Q: An arginine projects from a loop of this bacterial thioesterase domain-containing protein, between acidic residues of an antibody Fv. What holds it there?

The target: MISHDHLVKIYYKDVDQMGIVYYSRYLEYFEASRTELLASIGLGVTDIEKNGIILPVISSHCEYSRGAKFEQKITVRSKISSIPRSRLHIDYYVFLNNEREILVSGYTEHAFINDKGVAVRAPKMILDCFRQEGLVAIGK

The starting Fv: VH: QVQLVQSGAEVKKPGASVKVSCKASGYTFTDYQINWVRQAPGQGLEWMGDIGTDPDDTQYDKKFQGRVTMTRDTSISTAYMELSRLRSDDTAVYYCARSNYYDDYEDESIVWGQGTTVTVSS VL: DIQMTQSPSFLSASVGDRVTITCRASQGIGDYLAWYQQKPEKAPKRLIYAASNLQSGVPSRFSGSGSGTEFTLTISSLQPEDFATYYCQQDYQVTDTFGQGTKLEIK

Here is the predicted structure of the unmutated complex.
């Protein structure tokens, strides 16, 4: 499996009237974390797009156990556990820095779309980047 | 040895449903996808869909979207294909086939079931 | 969706002949193409994967070539057991597509 920790400090722009991070903000934190993860293995957004592929989110899920508050520092961990087939599945875990308690967890699923708008299976160039990191297919 | 054994022939009326089973043996069932392919009498092969190692990972040809459901019971290593609102042009032999997803594993043989004849007549 | 068109639909040939079957994709599919052989009342058998890679156990008289939109299956010296119907299949999309088939018969 591969993962990346994205660090976020919570500011007023992130919180709602209840004094906690507005729930939809976590999707923005997920995007930052997965973008950094993919870039770390040679799959930066521009690298993927130069090869005629985009990765739209086709579904997302969040579970909110506790809110994060103004000035707290949180870690947003993104994790890819297996080589994709038709979809790239990314898990996310949000916790206060140096703590084990998960505040928010979730996932996103992404399609691979070519430059003609056709949904395709994970291209070889993308699979090769995951294989170089030691990822294997689901159930193997 | 790797084997796929399908359920027996079916005769159905238009408007009914059919559920074909495909029992796998000789390999780790959850490591491979199952494809469903049909062939009408005297016609070519027609891919219907597949089901991957995650039950939510199904893909259906648009022609069958809304009429086909592909499922698996991993406890008995069995895949199922259910086709509803049958028409006479659904008369065909229905095959299940085990395959791998990825080009790095493509040299593995595709294993086919023996086929299940479904006849839809009024 | 990507359409696969085979030519010819029908081919008559003699034992020992060189046979060529073509498959055309409606858009570029890289090398994500397979060739299948089917004999009457039998399940299909994959001969070629990734456009040009011979499946283990398939005789070397079979070869595949092409990329993008144009693909060819060649049988270099036809044998009696090679009379069958041949299909190409793309696996580039999340949904597969077969060509309509080429029936190869004894002349």
């Amino acid at each position: 499996m591969i993962s990346h920790d994205h660090l976020v400090k919570i500011y007023y722009k992130d919180v709602d009237q209840m004094g906690i991070v507005y729930y939809s903000r976590y999707l923005e934190y997920f995007e930052a974390s997965r973008t950094e993860l993919l870039a770390s293995i040679g799959l930066g957004v521009t690298d993927i797009e130069k090869n005629g592929i985009i990765l739209p989110v086709i579904s997302s899920h969040c579970e909110y156990s506790r809110g994060a508050k103004f000035e707290q520092k949180i870690t947003v961990r993104s994790k890819i556990s297996s080589i994709p087939r038709s979809r790239l599945h990314i898990d996310y875990y949000v916790f206060l820095n140096n703590e084990r308690e998960i505040l928010v967890s979730g996932y996103t699923e992404h399609a691979f779309i070519n430059d003609k708008g056709v949904a395709v299976r994970a291209p070889k160039m993308i699979l090769d980047c995951f294989r170089q990191e030691g990822l294997v297919a689901i159930g193997k | 040895q790797v084997q796929l054994v399908q359920s027996g022939a079916e005769v159905k009326k238009p408007g009914a449903s059919v559920k074909v089973s495909c029992k796998a043996s000789g390999y780790t069932f959850t490591d491979y996808q199952i494809n469903w392919v049909r062939q009408a009498p005297g016609q070519g092969l027609e891919w219907m869909g597949d089901i991957g190692t995650d039950p939510d990972d199904t893909q259906y040809d648009k022609k069958f979207q809304g009429r086909v459901t592909m499922t698996r019971d991993t406890s008995i290593s069995t895949a199922y294909m259910e086709l509803s609102r049958l028409r006479s042009d659904d008369t065909a032999v229905y095959y299940c086939a085990r395959s791998n997803y990825y080009d790095d594993y493509e040299d593995e043989s595709i294993v086919w079931g023996q086929g299940t004849t479904v006849t839809v007549s009024s | 969706d990507i359409q696969m068109t085979q030519s010819p639909s029908f081919l008559s040939a003699s034992v020992g002949d060189r046979v060529t079957i073509t498959c055309r994709a409606s858009q570029g599919i890289g090398d994500y193409l397979a060739w299948y052989q089917q004999k009457p009342e039998k399940a299909p058998k994959r001969l070629i994967y990734a456009a040009s890679n011979l499946q283990s156990g398939v005789p070397s008289r079979f070869s595949g070539s092409g990329s993008g939109t144009e693909f060819t299956l060649t049988i270099s010296s036809l044998q009696p057991e090679d009379f069958a119907t041949y299909y190409c299949q793309q696996d580039y999309q999340v949904t597969d597509t077969f060509g309509q088939g080429t029936k190869l018969e004894i002349k």

A: That is target R85, which forms salt bridges with D50 and D57 of the heavy chain (HC). Antibody residues are marked HC or LC (light chain), and numbering is sequential along each chain. All structures and binding effects here come from computational prediction, not laboratory measurement.

Q: LC Y92 hydrogen-bonds to target N114, rests against target V120 and pairs backbones with target R121. What does LC Y92W do?

A: It is predicted to weaken binding greatly relative to the start. No reliable bound arrangement emerges, so a poor fit of the larger ring is only a guess.

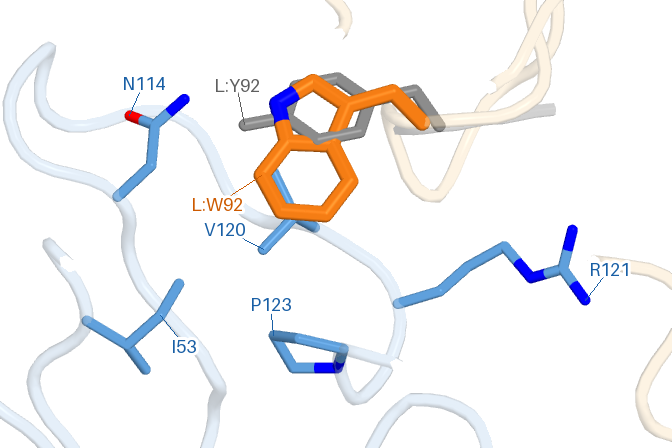
LC Y92W near target N114, V120 and R121, with the old side chain gray, the new one orange and target residues blue. Only one of the repeated predictions is pictured each time, with dashes for its possible hydrogen bonds; the text counts only contacts that most of the models share.

Q: What about HC T30S, where threonine has no lasting target contact?

A: Predicted binding is essentially unchanged. Serine makes no stable contact either, and the start remains the current lead.

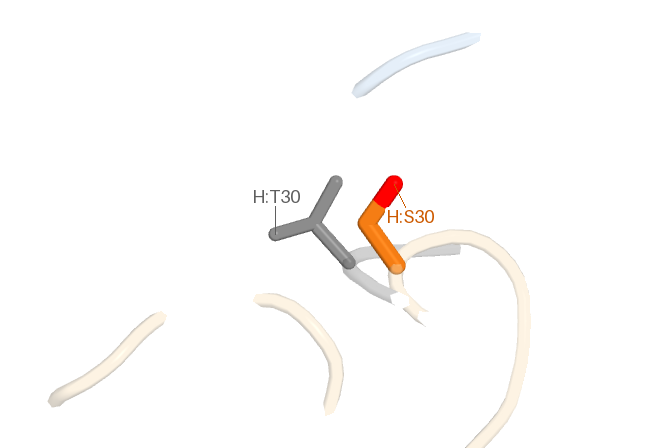
HC T30S, with no target residue close enough to draw.

Q: HC T53 just grazes target I138. How does HC T30K/T53D fare?

A: This variant outperforms the start in silico and becomes the current lead. HC K30 brushes target G139, while HC D53 has no steady partner. HC Y101 gains contact with target I138 and a backbone hydrogen bond to target R85, although HC D56 now approaches the like-charged target E109. The benefit may be indirect, and this comparison cannot assign it to either replacement.

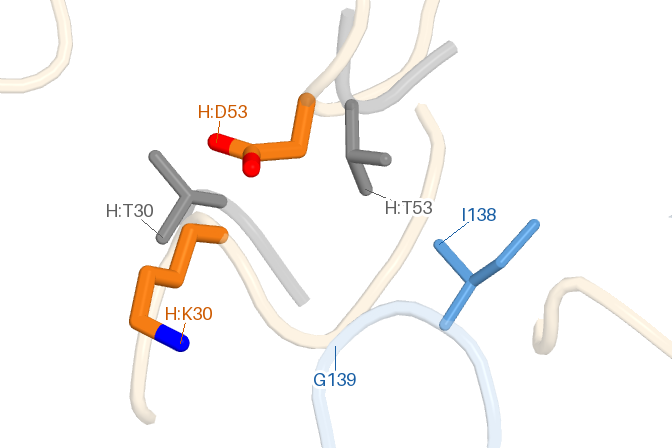
HC T30K/T53D with target I138 and G139.

Q: HC Y102 lies against target I83, P84, R85, L127, A137 and I138, hydrogen-bonding to the target backbone at I83 and I138. What happens with HC Y102F?

A: It underperforms the current lead in silico. Phenylalanine still meets target I83, L127 and A137, but the hydrogen bonds are gone. The hydroxyl probably anchors the ring in this largely nonpolar patch.

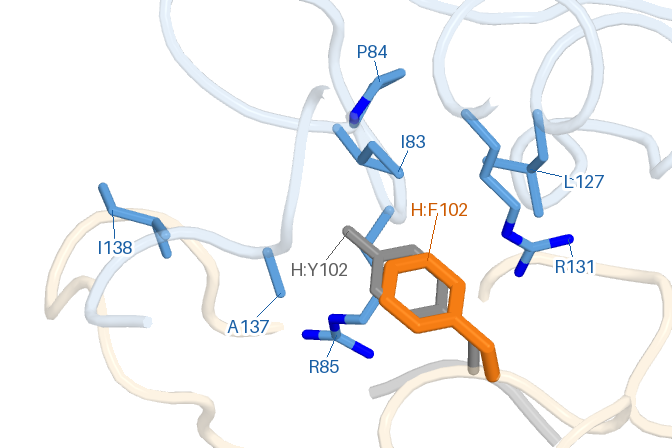
HC Y102F among target I83, P84, L127, A137 and I138.

Q: And HC Q33W/Y102W, which also changes the glutamine that touches and hydrogen-bonds to target R85?

A: The pair is predicted to weaken binding. HC W33 meets target R85 without that bond, HC W102 retains only target L127, and neighbouring HC Y101 loses contacts. Bulk seems a poor substitute for polar bonds, though the replacements' effects cannot be separated.

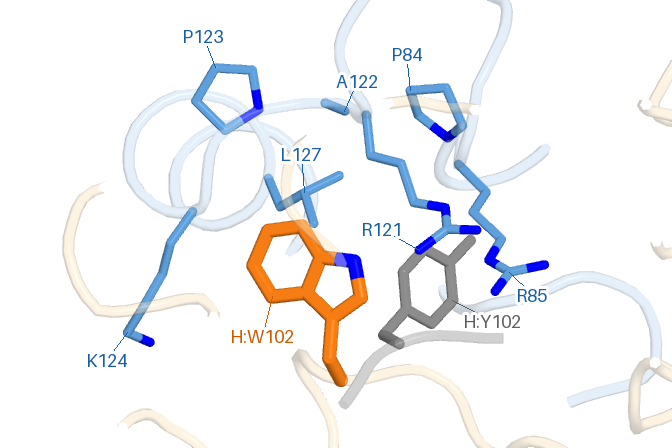
HC Y102W with target P84, R85 and L127.

Q: LC D91 hydrogen-bonds through its backbone to target R121. What follows from LC D91N?

A: The replacement is predicted to strengthen binding and joins the current lead. Asparagine keeps the same backbone bond, so the contacts do not explain why removing this charge helps.

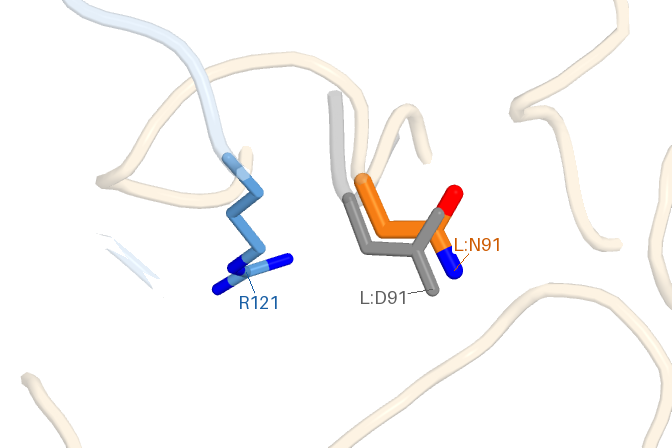
LC D91N beside target R121.

Q: HC D56 sits near target E109, another acid. What does HC D56R give?

A: It performs about level with the current lead in silico and is not kept. Arginine forms a salt bridge with target E109 and both touches and hydrogen-bonds to target H89, while LC V94 loses its backbone bond to target R121. The new pairings may barely repay the cost of shedding water.

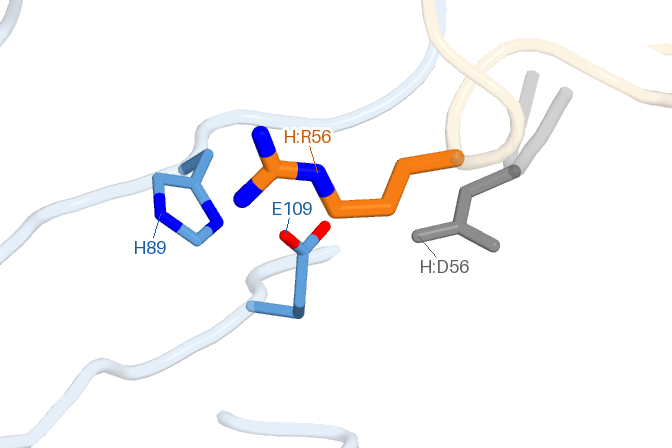
HC D56R with target H89 and E109.

Q: LC V94 contacts target S86, A119 and V120, with backbone bonds to target A119 and R121. LC D96 forms a salt bridge with that arginine. What about LC V94P/D96Y?

A: This variant underperforms severely in silico. The antibody shifts, LC P94 has no stable contact, and LC Y96 only skims target K124. Proline lacks a backbone NH and tyrosine lacks the negative charge, so either could dislodge this loop.

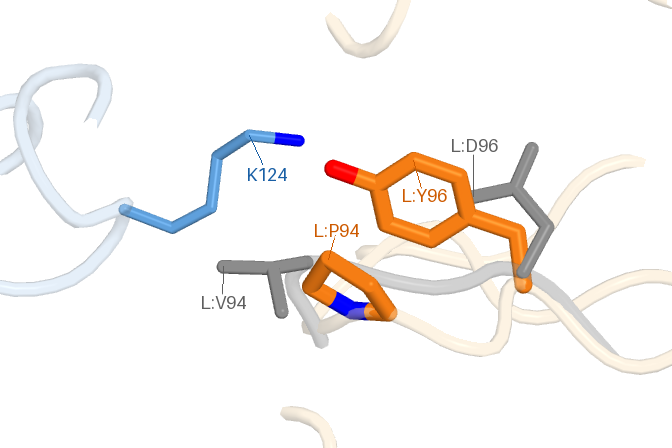
LC V94P/D96Y near target K124, with the old binder overlaid on the new pose.

Q: HC D31 leans on target K140, and LC Y32 hydrogen-bonds to the backbone of target K124. How does HC D31L/LC Y32F compare?

A: Binding is predicted to weaken sharply. HC L31 touches target G139 instead, and LC F32 loses steady contact. The missing hydroxyl and the loss of an acid beside lysine are both plausible causes.

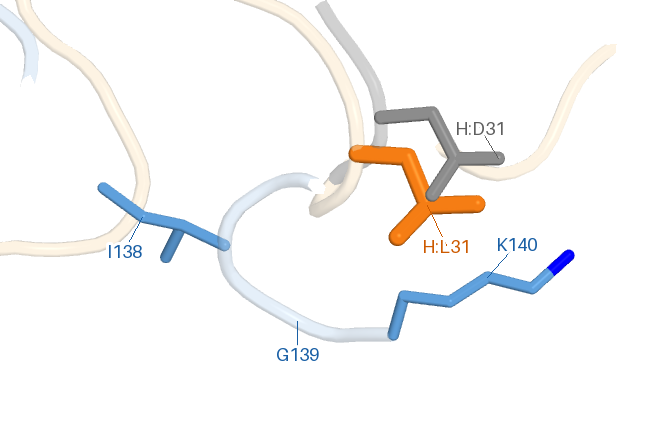
HC D31L with target I138, G139 and K140.

Q: LC Q93 rests on target V118. What if it changes along with the neighbouring valine, in LC Q93D/V94L?

A: The variant underperforms by a wide margin in silico. LC D93 only grazes target V118 through R121. LC L94 keeps side-chain contact but loses the backbone bonds, suggesting that this loop no longer lines up with the target.

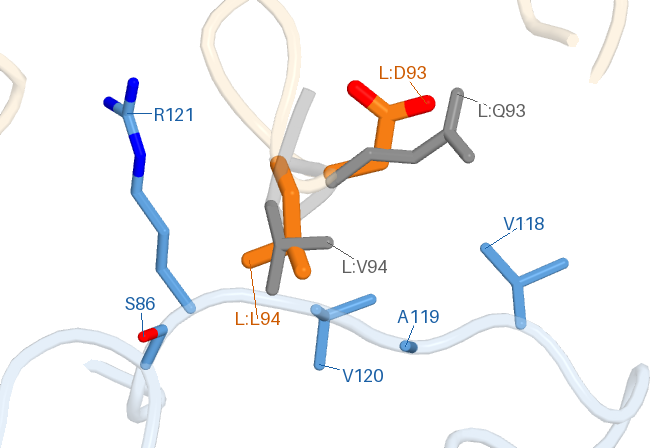
LC Q93D/V94L with target S86 and V118 through R121.

Q: What does HC Q33Y do, given the glutamine's hydrogen bond to target R85?

A: It is predicted to weaken binding. Tyrosine lies against that arginine without bonding, and the bonds from HC Y101 to target R85 and HC Y102 to target I83 disappear. As with tryptophan, a large ring here may disturb its neighbours.

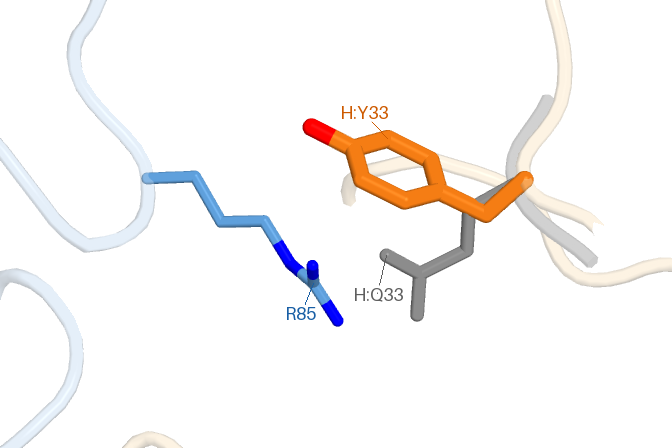
HC Q33Y beside target R85.

Q: And LC Y92F, at the tyrosine that hydrogen-bonds to target N114?

A: In silico, it underperforms the current lead. Contact with target V120 and backbone pairing with target R121 survive, which points to the lost hydroxyl bond as the likely cost.

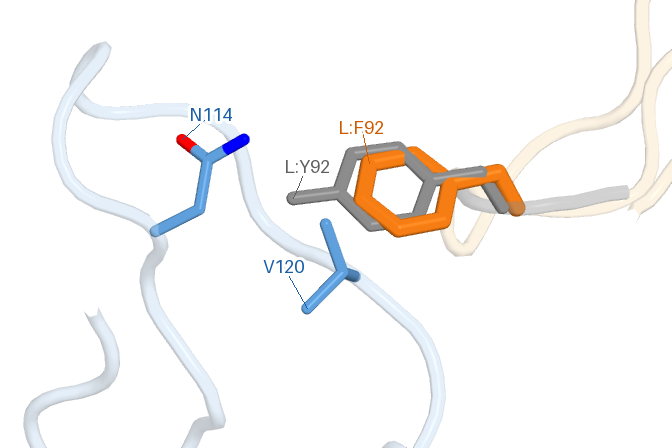
LC Y92F with target N114 and V120.

Q: HC Y101 contacts target R85 and I138, with a backbone bond to the former. HC D104 lightly touches target K124, L127 and R131. What comes of HC Y101A/D104A?

A: Together they are predicted to weaken binding. HC A101 scarcely reaches target R85, and HC A104 has no stable partner. HC Y102 also loses contacts, although HC D103 gains a salt bridge with target R131. One or both removed side chains may brace the loop.

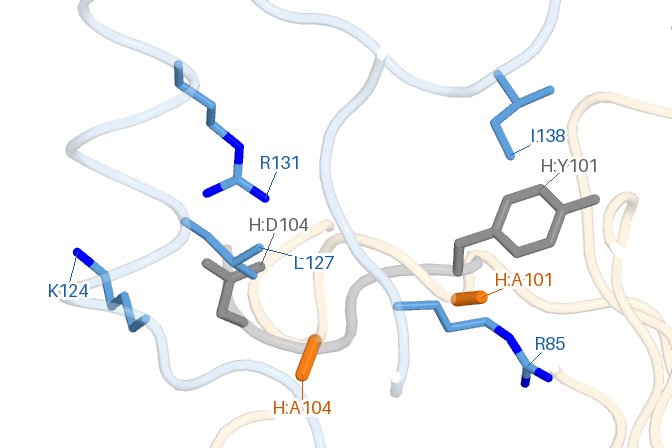
HC Y101A/D104A with target R85, K124, L127, R131 and I138.

Q: In the current lead, HC D103 has no consistent target contact. How does HC D103T perform?

A: It outperforms the current lead in silico and is carried forward. Threonine settles against target R121, HC D53 meets target I138, HC Q59 meets target S86, and HC D57 gains a backbone bond to target R85. Backbone bonds from HC Y101 to target R85 and LC V94 to target R121 are lost, so the gain may reflect a closer overall fit.

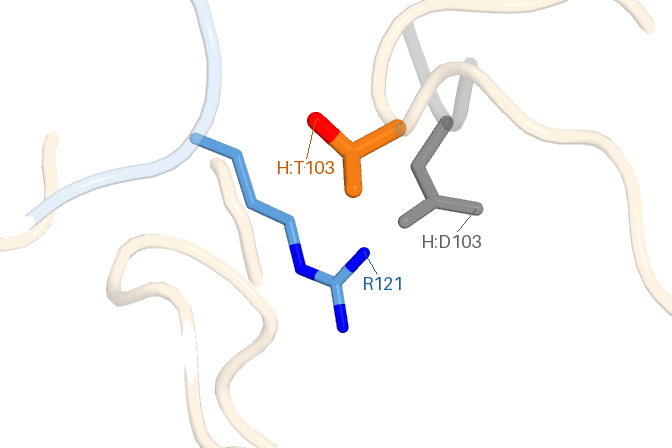
HC D103T beside target R121.

Q: What about HC Y101E/LC Y92N, changing the ring on target R85 and I138 and the ring by target N114 and V120?

A: A large weakening of binding is predicted. The antibody moves, with HC E101 against target I83, R85 and L127, and LC N92 hardly reaching its old partners. HC Q33 also loses its bond to target R85. The rings probably help set the orientation, though their shares are unclear.

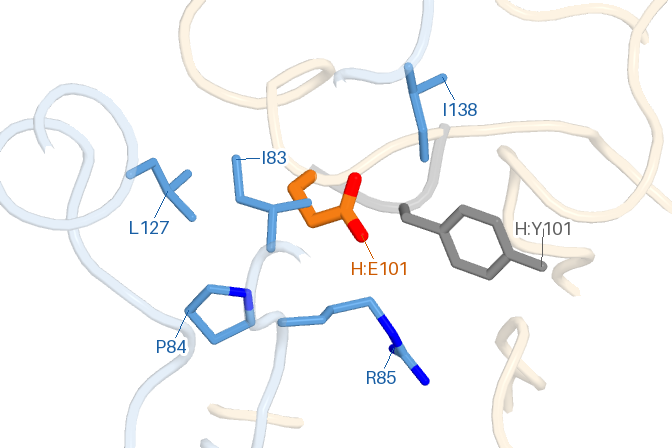
HC Y101E with target I83, R85, L127 and I138.

Q: HC K30 now hydrogen-bonds to the backbone of target G139. What does HC K30T change?

A: Predicted binding stays about the same, and lysine is retained. Threonine makes the same bond. This suggests that HC T53D mattered more in the earlier pair, although the background has since changed.

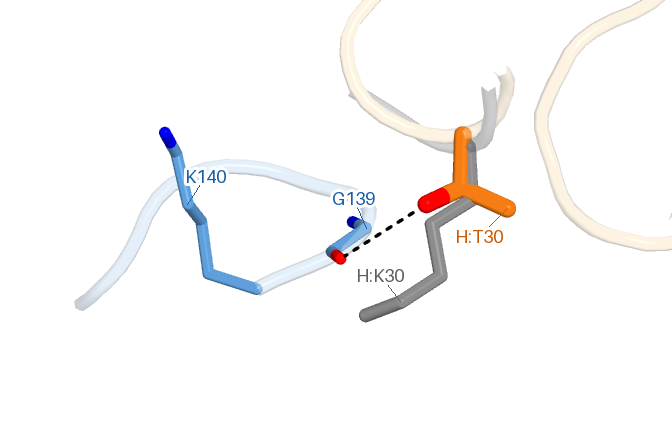
HC K30T with target G139 and K140.

Q: Which design ranks highest overall?

A: The variant with HC T30K/T53D/D103T and LC D91N, which far outperforms the start in silico and has a confidently predicted interface.

Its sequence: VH: QVQLVQSGAEVKKPGASVKVSCKASGYTFKDYQINWVRQAPGQGLEWMGDIGDDPDDTQYDKKFQGRVTMTRDTSISTAYMELSRLRSDDTAVYYCARSNYYTDYEDESIVWGQGTTVTVSS VL: DIQMTQSPSFLSASVGDRVTITCRASQGIGDYLAWYQQKPEKAPKRLIYAASNLQSGVPSRFSGSGSGTEFTLTISSLQPEDFATYYCQQNYQVTDTFGQGTKLEIK

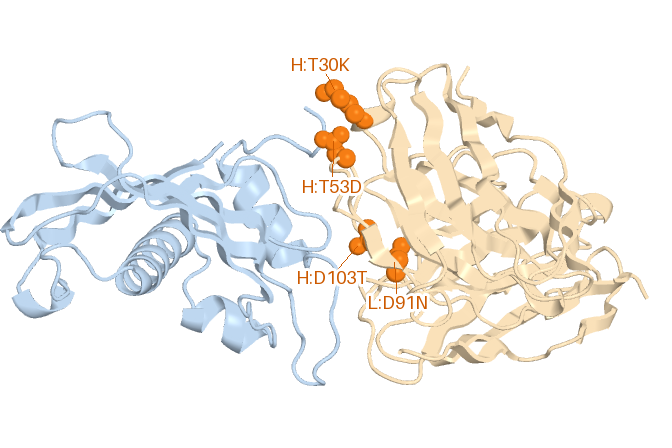
The final complex, with the target pale blue, the binder pale orange and side chains that differ from the start as orange spheres.

Q: What does this target want from a binder?

A: The predictions favor acids facing its arginines: HC D50 and D57 at target R85, HC D50 and LC D96 at target R121, and HC D104 at target R131. Near this basic surface they nevertheless prefer neutral LC N91 and HC T103 to aspartates that form no salt bridge.

They favor tyrosine at HC 102 and LC 92, where ring and hydroxyl both engage, and a slender, hydrogen-bonding glutamine at HC 33. Paired replacements give less direct support for HC D53, HC Y101, LC Y32 and the LC Q93 and V94 segment along target V118 through R121.

HC 30 and HC 56 tolerate the replacements tried. The changes to avoid are removing the anchoring hydroxyls, putting rings at HC 33 or tryptophan at LC 92, and disrupting the backbone pairing between LC V94 and target A119.